Student: Which surface of the target does this antibody cover?

Tutor: It covers a short, positively charged helix and the surrounding loops on urease subunit beta from Prochlorococcus marinus. All the structures and binding effects we discuss are computed predictions, not laboratory measurements.

Student: Here is the target: MSYLIPGELIPEDGFIELNKGRETTTLKVANTSDRPIQIGSHYHFFESNKGLEFDRKKSLGKRLDIPAGTAIRFEPGDQREVNLVPYAGDRKIFGFNGLINNSLQQ

And here is the starting Fv: VH: EVQLVESGGGLVQPGGSLRLSCAASGFTFSKYFMNWVRQAPGKGLEWVSWIDDKEGITYYADSVKGRFTISRDNAKNSLSLQMNSLRDEDTAVYYCARDAELSNKSVIDVWGQGTTVTVSS VL: DIQMTQSPSSVSASVGDRVTITCRASQGISKSLAWYQQKPGKAPKFLIYAASKLHSGVPSRFSGSGSGTDFTLTISSLQPEDFATYYCLQYFLLPETFGGGTKVEIK

How do they meet?

Tutor: Call the antibody's heavy and light chains HC and LC, each numbered sequentially. Target Lys57 forms salt bridges with HC Asp99 and LC Glu96, while HC Phe33, HC Trp50 and LC Leu94 pack around it. The second HC binding loop covers target Leu60. Each candidate is made from the best design so far, the reference, and compared with it.

Student: Which way does affinity move with LC L93T?

Tutor: Upward, in the prediction, so this becomes the reference. In the third LC loop, leucine only grazes target Lys50 and Arg56; threonine grazes those and Phe46. The pose shifts, bringing HC Lys105 against target Glu53 and loosening HC Asn104 from target Lys28. A smaller, polar side chain may let the antibody settle better beside this charged patch.

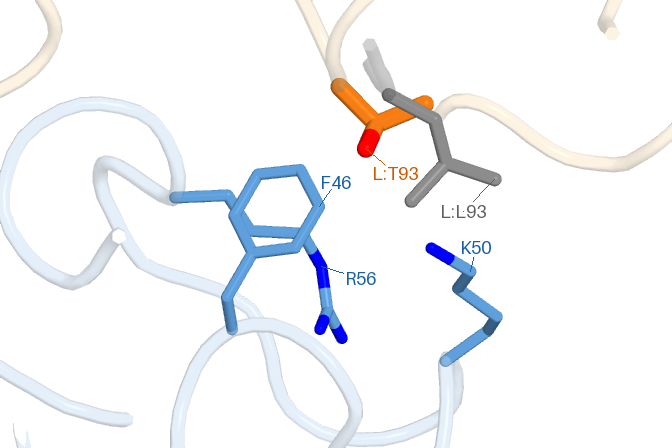
LC L93T is shown with the old side chain gray, the new one orange, and target Phe46, Lys50 and Arg56 blue. Each close-up shows one of several predicted models, with close polar atoms joined by dashes; some don't hold up in repeat predictions, and the text doesn't count them.

Student: Would you class HC N104Q as affinity-enhancing, affinity-reducing or neutral?

Tutor: Neutral, as modelled. Asparagine, in the third HC loop, just brushes target Lys28 and Asp55. The longer glutamine rests against that lysine, but the pose shifts and LC Phe92 loses its packing on target Lys50. The changes may cancel, and the reference stands.

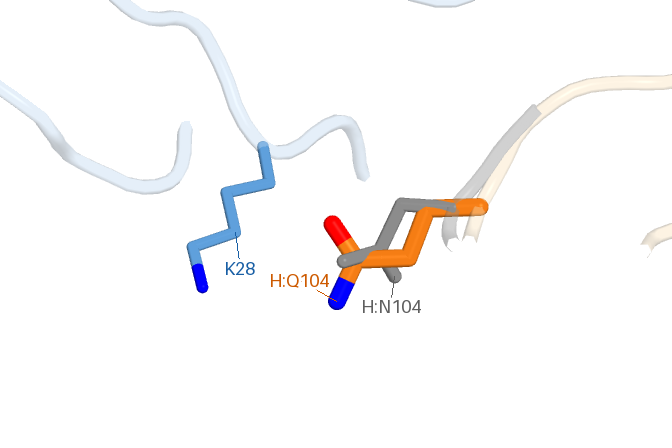
HC N104Q is shown beside target Lys28.

Student: So if I introduce LC F92E, does binding go down?

Tutor: No, predicted binding holds steady, and phenylalanine stays. Its ring, in the third LC loop, lies against target Lys50. In a shifted pose, glutamate instead forms a salt bridge with target Arg56 but sits close to target Glu53. Repulsion plausibly offsets the attraction.

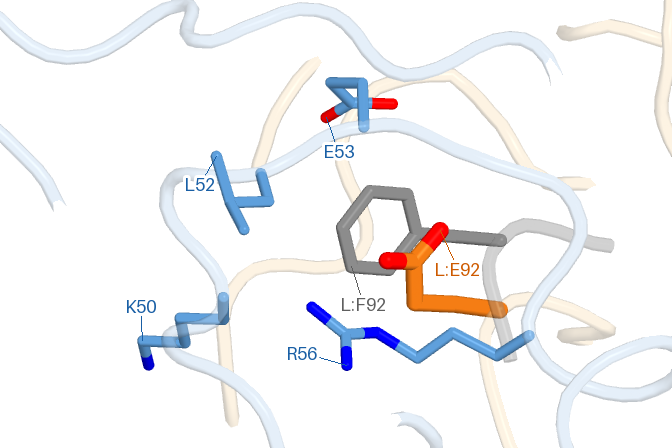
LC F92E is shown with target Lys50, Glu53 and Arg56.

Student: Suppose I claim HC N104G binds better than the reference. Do you agree?

Tutor: I disagree; it is predicted to be about equal, and isn't kept. Without a side chain, the position retains only a faint touch on target Asp55. The pose shifts: HC Lys105 loses its salt bridge to target Glu53, while the second HC loop gains hydrogen bonds to target Arg91. The asparagine seems to contribute little.

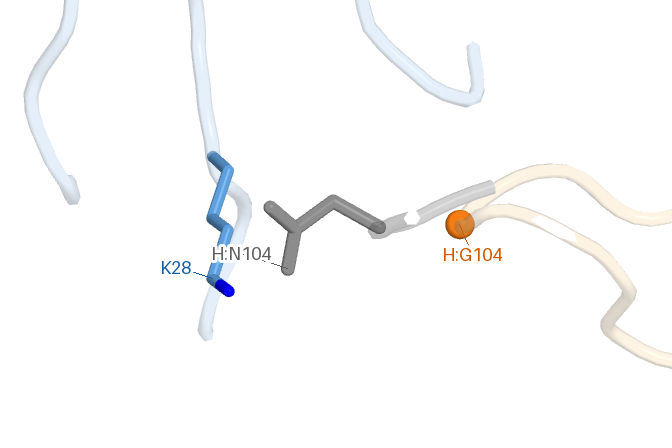
HC N104G is shown near target Lys28.

Student: Where does affinity go with HC I57N?

Tutor: Slightly upward, by the prediction, and the edit joins LC L93T in the reference. Isoleucine, in the second HC loop, leans on target Leu60. Asparagine preserves that contact and adds a hydrogen bond to the leucine's backbone. A hydrocarbon side chain cannot do that, which may explain the small gain.

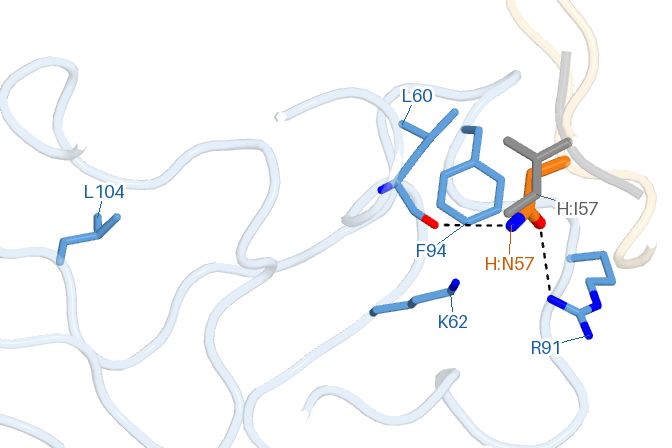
HC I57N is shown with target Leu60, Lys62, Arg91 and Phe94.

Student: On this reference, how would you classify HC N104Q?

Tutor: Neutral again for predicted affinity, so it is left out. Glutamine once more turns a glancing contact with target Lys28 into packing. Elsewhere, hydrogen bonds form to target Phe94 and Asn101, while HC Phe33 comes off target Lys57. Extra contacts need not add up to an advantage.

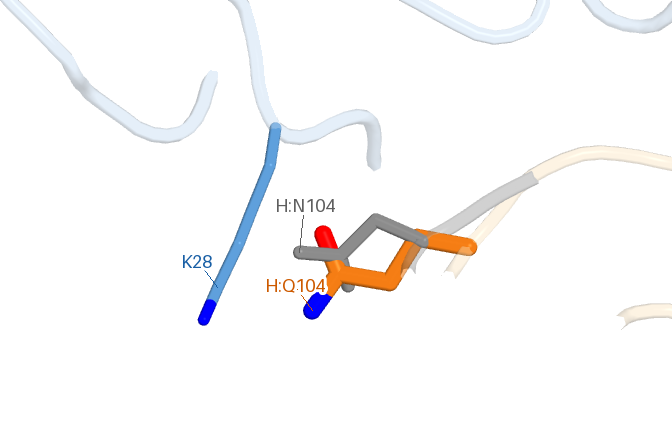
HC N104Q is drawn with target Lys28.

Student: If I make HC T58M, does binding drop?

Tutor: No, it is expected to hold level, and threonine remains. This position in the second HC loop skims target Leu60 and Phe94. Methionine skims the same leucine and the target's C-terminal end, which HC Tyr59 now also engages. Neither threonine nor methionine packs firmly, which probably explains the indifference.

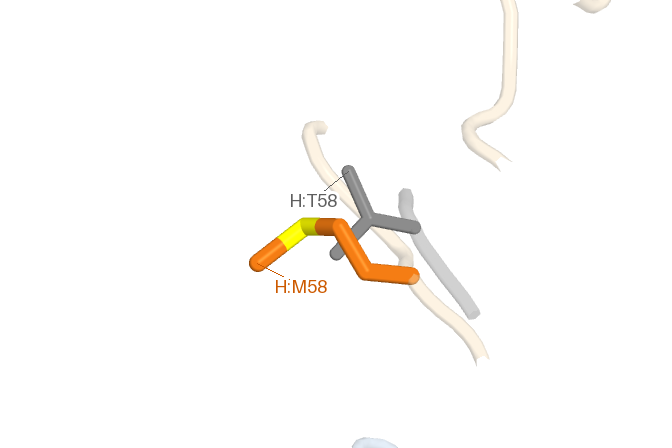
HC T58M is shown with no target residue close enough to draw.

Student: My claim is that HC W50Y beats the reference. Agree or disagree?

Tutor: Disagree; predicted binding is slightly worse, so tryptophan stays. At the start of the second HC loop, it lies against target Lys57 and Leu60. Tyrosine reaches both and even hydrogen bonds to the lysine's backbone, but other antibody residues lose packing on target Phe46, Phe54 and Lys57. The smaller ring may support the surrounding interface less well.

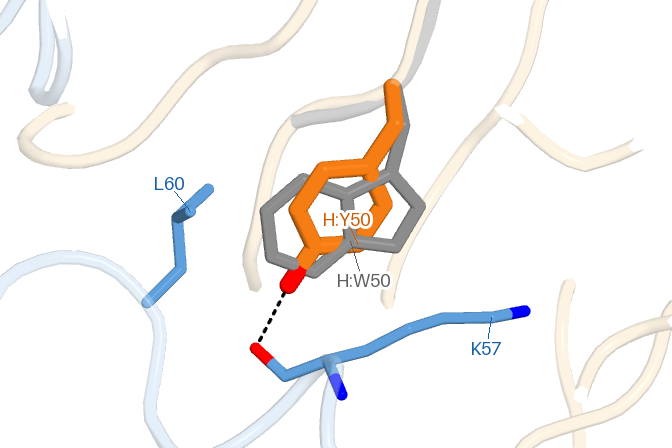
HC W50Y is shown with target Lys57 and Leu60, the old binder laid onto the new pose.

Student: Which direction does affinity take with HC W50Q?

Tutor: Sharply downward, in the prediction, and the reference is unchanged. Tryptophan covers target Lys57 and Leu60, whereas with glutamine the antibody cannot be placed reliably, so no new contacts can be trusted. Taken with tyrosine, this suggests the site needs a broad aromatic face, which a flexible amide lacks.

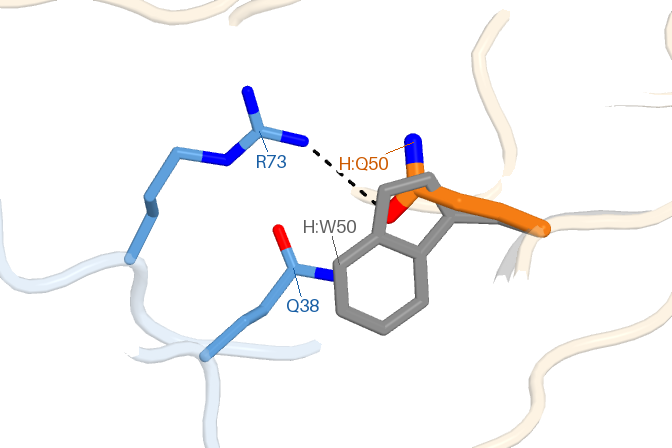
HC W50Q is shown with target Gln38 and Arg73, the old binder laid onto the new pose.

Student: Is LC E96D enhancing, reducing or neutral?

Tutor: Slightly affinity-enhancing, as computed, and it is carried forward. Glutamate, in the third LC loop, both packs against target Lys57 and pairs with its charge. Aspartate, one carbon shorter, keeps only the salt bridge, and the pose shifts. Perhaps the shorter reach fits better, but the contacts alone don't explain the gain.

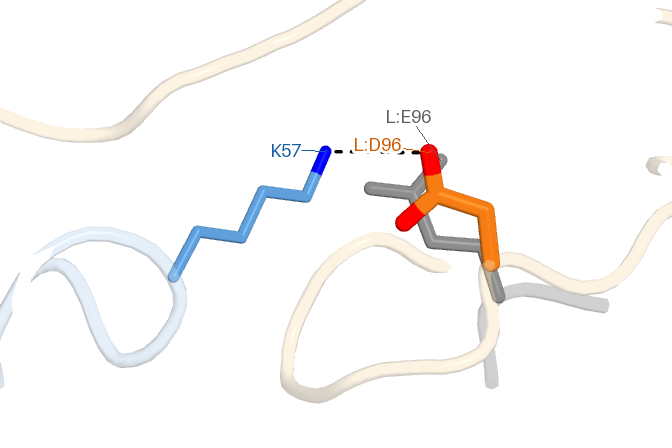
LC E96D is shown beside target Lys57.

Student: So if I put isoleucine back with HC N57I, does binding fall?

Tutor: No, modelled binding stays about the same, and the reference keeps asparagine. Isoleucine gives up the hydrogen bond but packs against target Leu60 and Leu104, while HC Glu55 gains a salt bridge to target Arg91. Asparagine's earlier advantage therefore looks small and dependent on its surroundings.

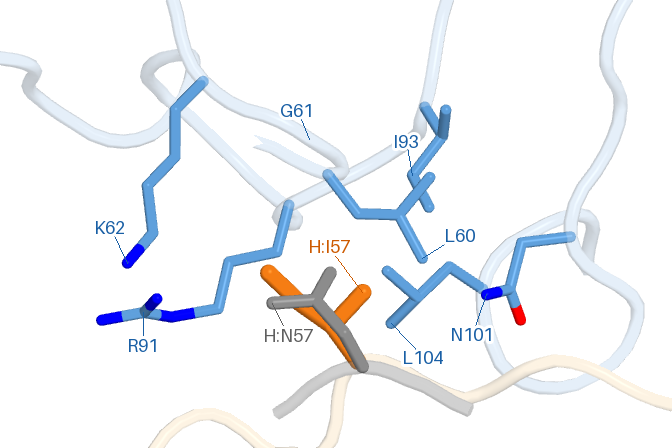
HC N57I is shown with target Leu60, Lys62, Arg91 and Leu104.

Student: Say I claim LC T93L improves on the reference. Would you agree?

Tutor: No; it is predicted to bind worse, so threonine stays. Threonine lightly touches target Phe46 and Arg56, whereas leucine presses against target Lys50 and Arg56. Meanwhile HC Lys105 loses packing on target Glu53 and Asp55. Both directions of this swap favor threonine, suggesting that bulk here disturbs how the third HC loop sits.

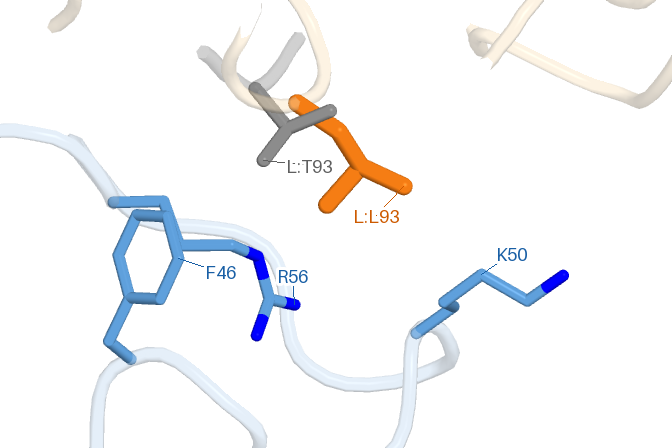
LC T93L is shown with target Phe46, Lys50 and Arg56.

Student: Which way does LC S30K move affinity?

Tutor: Nowhere; the predicted affinity stays put, and serine is retained. From the first LC loop, serine hydrogen bonds to target Glu53. Lysine lies along that glutamate and hydrogen bonds to target Thr32 instead. Despite the opposite charges, no salt bridge forms, so this looks like an even trade.

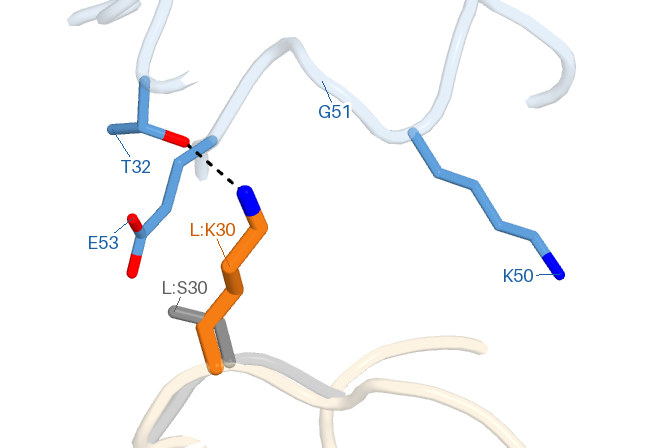
LC S30K is shown with target Thr32, Lys50 and Glu53.

Student: How would you classify HC Y59R?

Tutor: Neutral for computed affinity, leaving the reference as it is. Tyrosine, in the second HC loop, rests on target Leu60. Arginine does too, and also reaches target Phe46 and Gln106, while HC Lys105 loses packing on target Glu53. Arginine's long hydrocarbon stem may stand in for the ring.

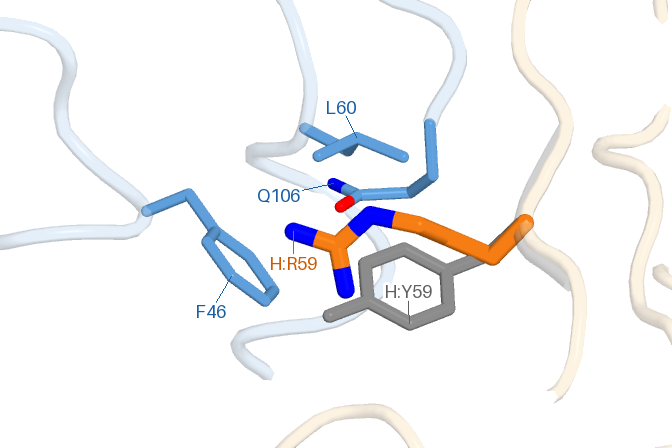
HC Y59R is shown with target Phe46, Leu60 and Gln106, the old binder laid onto the new pose.

Student: Which design ranks highest overall?

Tutor: The one carrying LC L93T, HC I57N and LC E96D. It is predicted to bind far better than the start, with a confidently modelled interface. Its sequence is: VH: EVQLVESGGGLVQPGGSLRLSCAASGFTFSKYFMNWVRQAPGKGLEWVSWIDDKEGNTYYADSVKGRFTISRDNAKNSLSLQMNSLRDEDTAVYYCARDAELSNKSVIDVWGQGTTVTVSS VL: DIQMTQSPSSVSASVGDRVTITCRASQGISKSLAWYQQKPGKAPKFLIYAASKLHSGVPSRFSGSGSGTDFTLTISSLQPEDFATYYCLQYFTLPDTFGGGTKVEIK

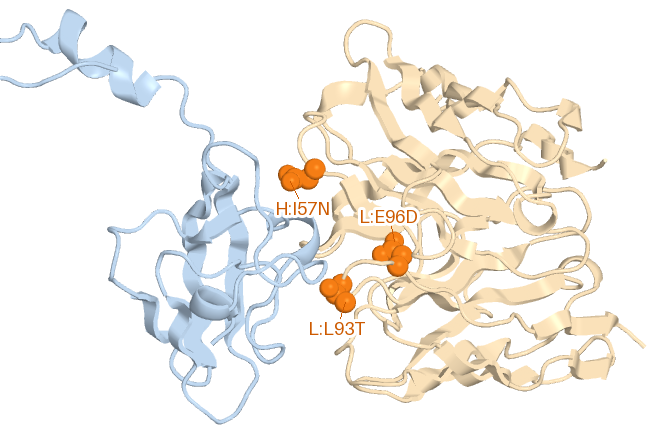
The whole final complex is shown with the target pale blue, the binder pale orange, and side chains that differ from the start as orange spheres.

Student: What does this target want from a binder?

Tutor: The predictions favor acids and broad hydrophobic side chains around its helix. In the best design, HC Asp99 and LC Asp96 pair with target Lys57, and HC Glu101 with target Lys58, while HC Phe33, HC Trp50 and LC Leu94 supply packing. Alongside, HC Lys105 and LC Ser30 hold target Glu53, and HC Ser106 hydrogen bonds to target Asp55. Most of these positions go unedited, so their importance is inferred from contacts.

The clearest predicted preferences are tryptophan at HC 50 and small, polar threonine at LC 93. The shorter acid has a slight edge at LC 96, and asparagine at HC 57 a less consistent one. The edits tried at HC 58, 59 and 104 and at LC 30 and 92 make little difference. The predictions argue against shrinking the ring at HC 50, above all removing it, against leucine at LC 93, and against judging a new contact without asking what the rest of the interface gives up.